Substitutions in a minibinder against a putative zinc- or iron-chelating protein from Desulfobotulus

The binder covered a mostly helical surface of the target, a putative zinc- or iron-chelating protein from Desulfobotulus, where nonpolar patches lay among charged side chains. All structures and outcomes were computed, and none was tested experimentally.

Target: MQTSCTQCGECCRKGGPALHIEDKFLIMQGKLPASGLFTLRKGEVGMDPVENKKIILEEEIIKIQPDKNRDWACIHLSEKGDACEVYDTRPVECRLLKCWDTRALLARYQEDRLTRKDIFGGVEGLWDLIEDHEKRCGYDTIRNLVETLEEQKGADGESARKLGEIILYDRHIREVMEEKKPEMAKMADLLFGRPLMQTLPVMFDLKIEKKESGWVIKPRRIPV

Starting binder, 83 residues: EKRKDKDKKKKSKPKSPIHFYWDGDDDEEYIEYYIRIRKEFRRYLSKKLDALFEELKREKDKKPNSDEVIIVIIILIIILEDE

The binder's second helix ran along the target helix spanning Arg161 to Lys180. Its third helix met target Met28, Val123 and Met184, and a loop lay beside the target strand containing Trp215. Each step changed three binder residues in the running best, initially the starting design.

Under phenylalanine in place of Arg38, isoleucine in place of Leu52 and leucine in place of Ile79, predicted affinity moved downward. All three kept their target partners, and Ile52 added target Leu129. Elsewhere, salt bridges to target Glu175 and Asp128 disappeared, which may have contributed. The starting design was retained.

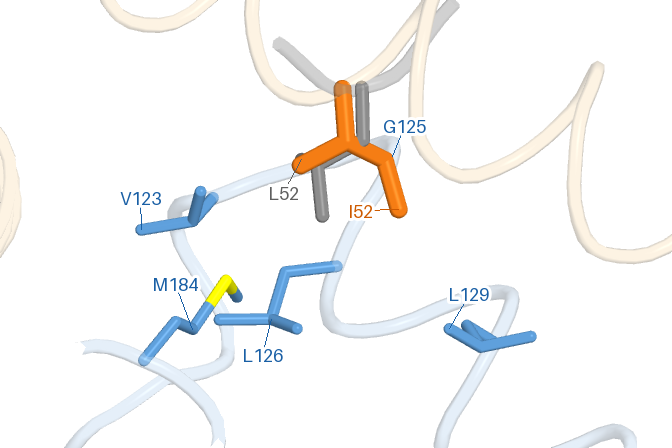
Isoleucine in place of Leu52 near target Gly125, Leu126 and Leu129, with the old side chain gray, the new one orange and target residues blue. Here and below, any dashes link polar atoms that lie close in one sampled model; the description keeps to bonds found in a majority of the models.

Histidine in place of Tyr21, with tyrosine in place of both Leu52 and Phe53, was predicted to be strongly unfavorable and was discarded. His21 only grazed the target strand. Tyr52 reached additional target residues, Val123 and Met184, while Tyr53 lost target Lys180 and Met184. Hydroxyl groups may have been costly near this largely nonpolar patch.

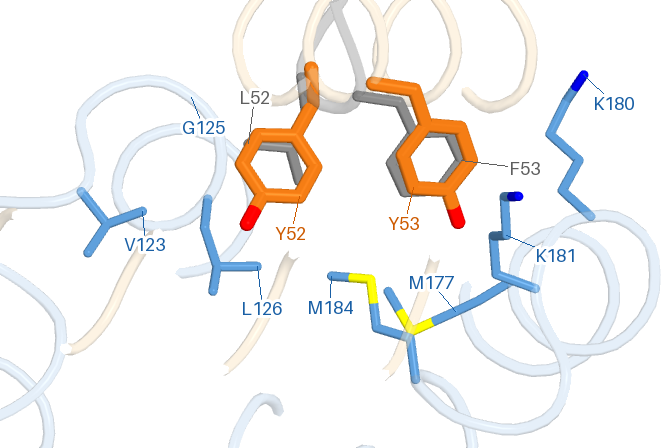
Tyrosine in place of Leu52 and Phe53, near target Val123, Leu126, Lys181 and Met184.

Versus the running best, the variant with tryptophan in place of Tyr34, glutamine in place of Glu59 and arginine in place of Ile78 was probably an equally good binder. Trp34 gave up a hydrogen bond to the backbone of target Arg161 but spread over target Arg161, Gly164, Glu165 and Leu168. Gln59 bonded to the backbone of target Glu124, Arg78 found no steady partner, and the binder shifted position. None was kept.

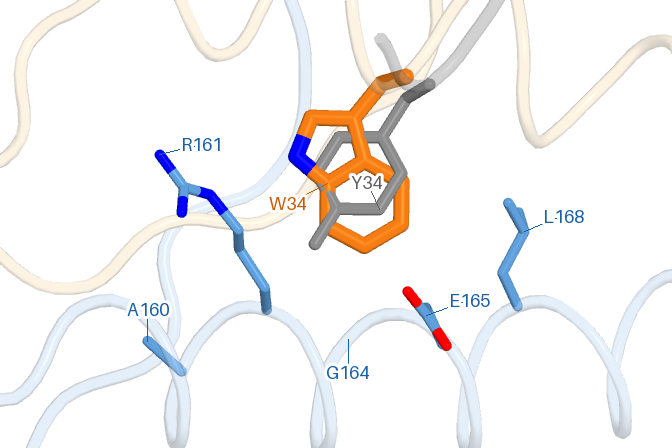
Tryptophan in place of Tyr34, near target Arg161, Gly164, Glu165 and Leu168.

Grafting methionine in place of both Lys13 and His19, and aspartate in place of Ser16, onto the running best left its predicted grip unchanged. Binder positions 13 and 16 lost only marginal contacts. Met19 preserved the backbone hydrogen bond to target Trp215, which needs no particular side chain. The starting design stayed.

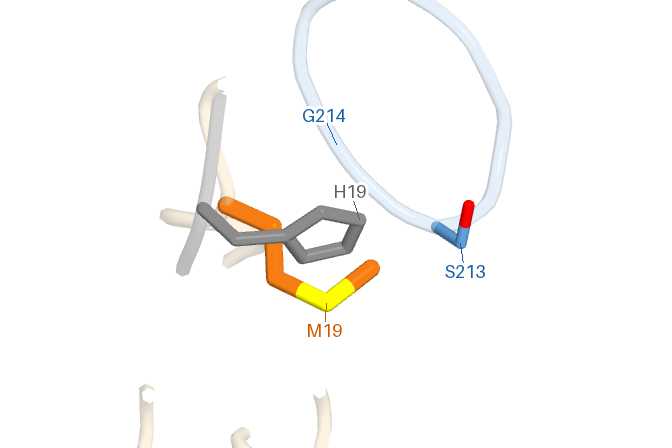
Methionine in place of His19, near target Ser213 and Gly214.

With tyrosine in place of Phe41, glutamate in place of Ile71 and valine in place of Ile79, computed affinity did not move appreciably. Tyr41 still lay against target Leu168 and Tyr169 and hydrogen-bonded to the backbone of target Glu165. Glu71 and Val79 lost contact with target Met28 and Met184, respectively. Gains and losses may have canceled, and nothing was carried forward.

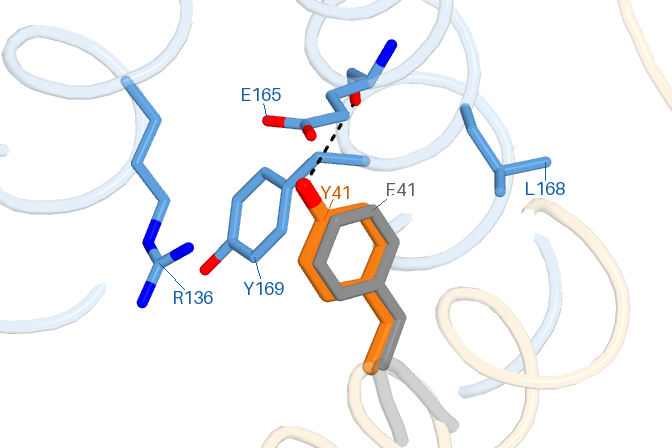
Tyrosine in place of Phe41, near target Glu165, Leu168 and Tyr169.

Tryptophan in place of Tyr34, phenylalanine in place of Leu76 and arginine in place of Ile78 were together predicted to be favorable, and became part of the running best. Leu76 had touched only target Val123, whereas Phe76 settled among target Phe120, Leu126, Met184 and Met187, a nonpolar cluster suited to an aromatic ring. Trp34 again covered a broader surface, and Arg78 formed a salt bridge with target Glu183. Since Trp34 and Arg78 had brought no gain alongside Gln59, Phe76 was the likeliest contributor, although it was never tested alone.

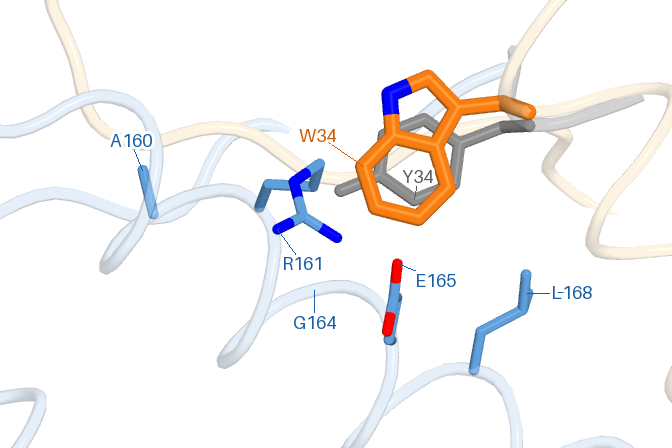
Tryptophan in place of Tyr34, beside target Ala160, Arg161, Gly164, Glu165 and Leu168.

Against this new running best, the variant with arginine in place of Tyr21, alanine in place of Asp50 and proline in place of Phe76 was probably the weaker binder. Arg21 traded contacts with target Lys211 and Val216 for backbone hydrogen bonds to the target strand. Ala50 lost the salt bridge to target Lys180, and Pro76 left the nonpolar cluster as the binder shifted. Proline may also have distorted the third helix. The variant was dropped.

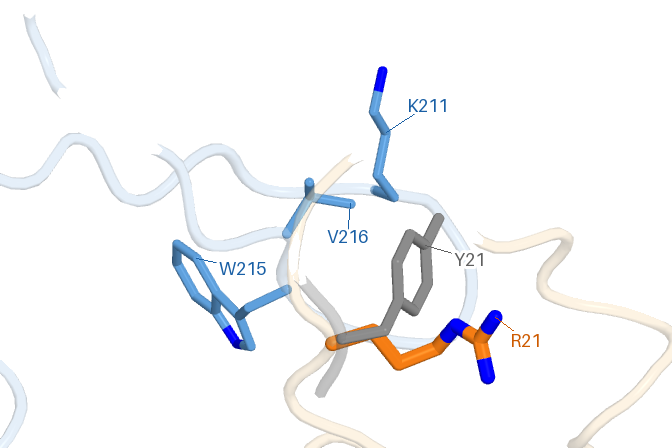
Arginine in place of Tyr21, near target Lys211, Trp215 and Val216.

Introducing glycine in place of Glu28, valine in place of Arg42 and histidine in place of Phe76 loosened the predicted grip, so none was kept. Binder position 28 had no steady contact either way. Val42 still touched target His172 and Val176 but could not reproduce arginine's hydrogen bond to the former or its salt bridges to target Glu175 and Glu179. The binder moved, and the more polar His76 met only target Ala34. Either loss could have mattered.

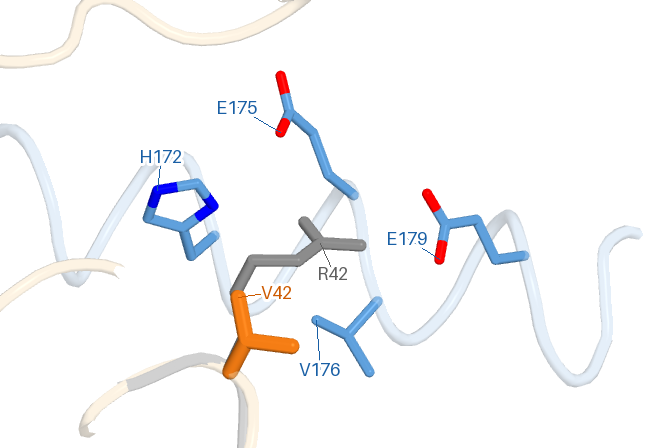
Valine in place of Arg42, near target His172, Glu175, Val176 and Glu179.

Under tyrosine in place of Phe41, valine in place of Glu55 and glutamine in place of Phe76, modelled affinity fell. Tyr41 behaved much as before, adding target His172. Val55 lost glutamate's hydrogen bonds to the backbone of target Glu124 and Gly125, Gln76 had no steady partner, and the binder shifted. Because Tyr41 had appeared in a neutral variant, the other substitutions were the likelier causes. The running best stood.

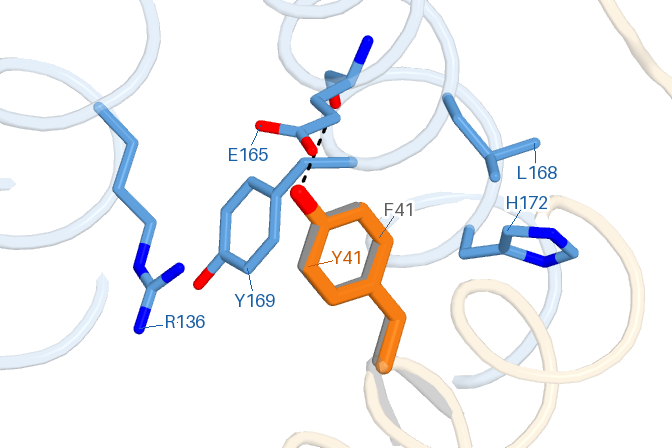
Tyrosine in place of Phe41, near target Glu165, Leu168, Tyr169 and His172.

Arginine in place of Glu28, phenylalanine in place of Tyr33 and aspartate in place of Glu55 were computed to be strongly unfavorable and were set aside. Arg28 made no steady contact. Lacking a hydroxyl, Phe33 lost the hydrogen bonds to target Arg161 and Glu165. Asp55 kept the charge but was apparently too short to reach the target backbone at Glu124 and Gly125. The binder also changed position, suggesting that these polar contacts had helped to seat it.

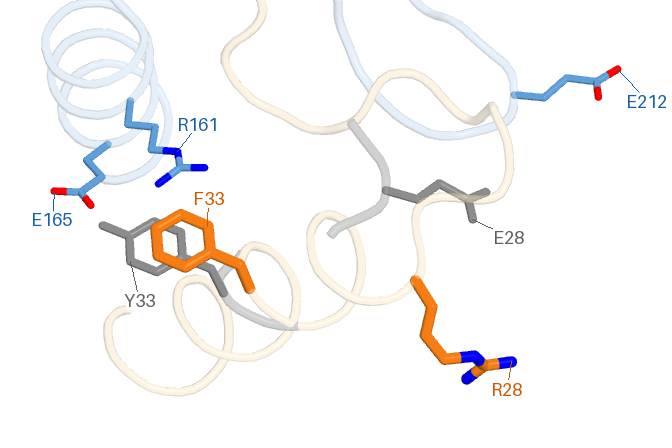
Phenylalanine in place of Tyr33 and arginine in place of Glu28, with target Arg161, Glu165 and Glu212.

Versus the running best, the variant with asparagine in place of Ser16, phenylalanine in place of Leu52 and methionine in place of Ile71 probably bound about equally well. Asn16 stayed clear of the target. Met71 kept target Lys24, Met28 and Ile119 but lost Ile27. Phe52 reached target Val123 and Met184, as tyrosine had, while binder Leu56 lost Val123. A ring thus appeared tolerable at binder position 52, but the variant was not adopted.

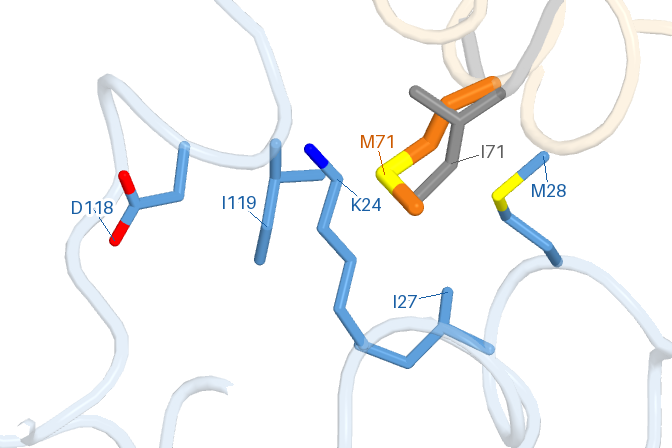
Methionine in place of Ile71, near target Lys24, Ile27, Met28 and Ile119.

Grafting isoleucine in place of both His19 and Leu49, and valine in place of Leu52, onto the running best improved its predicted grip, and all three were carried forward. Ile19 barely reached target Trp215. Ile49 kept target Val176 and Met177 but released Lys180 and Met184. Val52 exchanged target Gly125 for Leu129 while keeping Leu126, and binder Glu55 gained a hydrogen bond to the backbone of Leu126. The smaller valine may have let the helix settle closer, but the contacts did not clearly explain the gain.

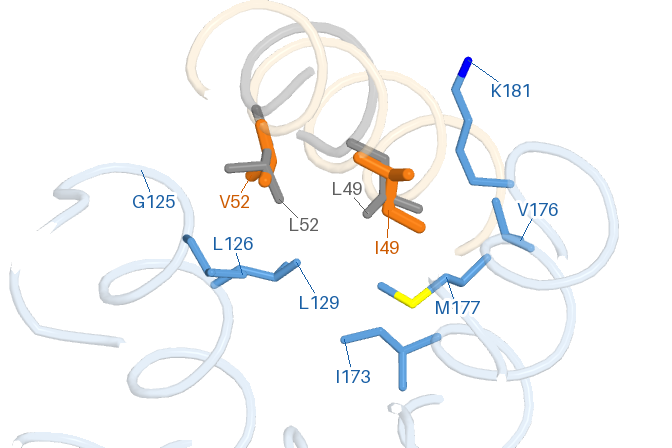
Isoleucine in place of Leu49 and valine in place of Leu52, near target Leu126, Leu129, Val176 and Met177.

With proline in place of Ser16, glutamate in place of Pro17 and leucine in place of Ile79, predicted affinity held level. Pro16 only brushed the target. Glu17 left target Trp215 for a salt bridge with Arg171 and a hydrogen bond to His172, but approached the like-charged Glu175. Leu79 exchanged target Met184 for Met187, and binder Phe76 lost target Phe120 and Leu126. These changes may have offset one another, and none was kept.

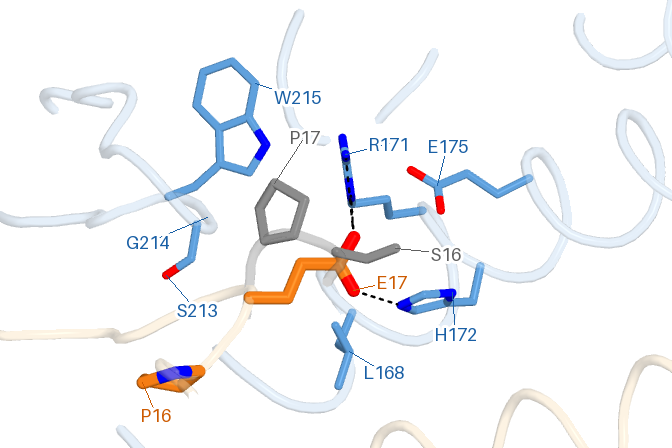
Glutamate in place of Pro17 and proline in place of Ser16, near target Arg171, His172, Glu175 and Trp215.

Alanine in place of Ser12, tyrosine in place of Arg38 and arginine in place of Ile71 were predicted to be unfavorable and were discarded. Ala12 had no steady partner. Tyr38 still touched target His172, but binder Arg42 lost its hydrogen bond there. Arg71 gave up target Ile27 and Ile119 and brought a positive charge close to target Lys24. Repulsion was a plausible cost, since glutamate at this position had appeared in a neutral variant.

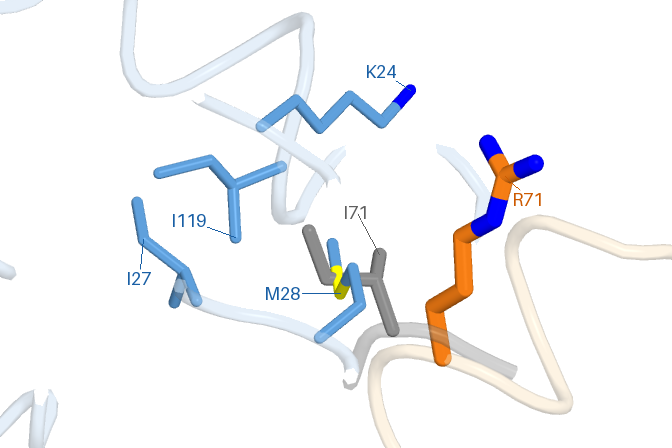
Arginine in place of Ile71, near target Lys24, Ile27, Met28 and Ile119.

Compared with the running best, the variant with threonine in place of Arg42, asparagine in place of Tyr44 and isoleucine in place of Val72 was probably a far weaker binder. Thr42 kept only target Val176, losing His172 and the salt bridges. Asn44 reached neither target Asp132, tyrosine's hydrogen-bond partner, nor Tyr169. Ile72 kept target Val123 but lost Phe120. Shortening two polar anchors on one helix likely explained much of the decline, and the variant was dropped.

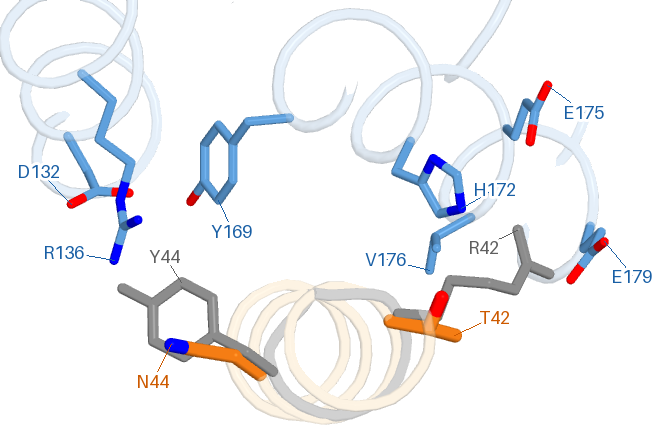
Threonine in place of Arg42 and asparagine in place of Tyr44, near target Asp132, Tyr169, His172, Glu175 and Glu179.

Introducing alanine in place of Asp23, valine in place of Ile31 and histidine in place of Arg38 left the predicted grip essentially unchanged. Ala23 and Val31 lost target Lys218 and Ser213, respectively, suggesting that those contacts were peripheral. His38 gained a hydrogen bond to target His172 as binder Arg42 lost its own, perhaps an even exchange. The running best was retained.

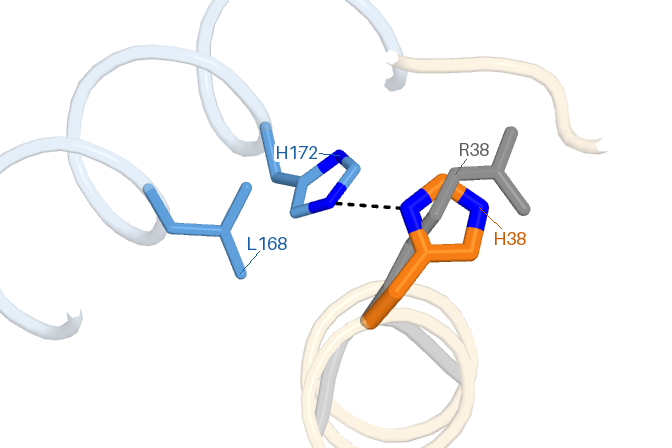
Histidine in place of Arg38, near target Leu168 and His172.

The best design overall carried Ile19, Trp34, Ile49, Val52, Phe76 and Arg78. It was predicted to bind far better than the starting design, with a confidently modelled interface.

Best design: EKRKDKDKKKKSKPKSPIIFYWDGDDDEEYIEYWIRIRKEFRRYLSKKIDAVFEELKREKDKKPNSDEVIIVIIIFIRILEDE

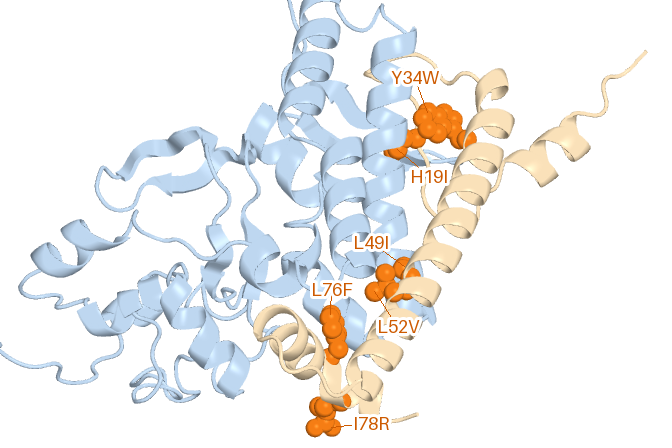
The whole final complex, with the target pale blue, the binder pale orange and side chains that differ from the start as orange spheres.

The predictions favored a nonpolar core bordered by long polar side chains, although grouped substitutions left individual contributions uncertain. On the binder, the core comprised phenylalanine at 76 against target Phe120, Leu126, Met184 and Met187, aromatic rings at 34 and 41 over target Leu168, and aliphatic residues at 45, 49, 52 and 71. Binder Trp22, never varied, packed near target Leu149 and Ile217. The favored polar anchors were binder Tyr33 for target Arg161 and Glu165, binder Arg42 for target His172, Glu175 and Glu179, binder Tyr44 for target Asp132, and binder Glu55 for the target backbone from Glu124 to Leu126.

Predicted binding was weaker in variants that shortened those anchors or removed the hydroxyl of binder Tyr33. The predictions also disfavored variants with proline or a polar residue at binder position 76, arginine at 71, phenylalanine or tyrosine at 38, or tyrosines at both 52 and 53. Binder position 16 tolerated varied side chains, and added contacts alone did not reliably improve predicted affinity.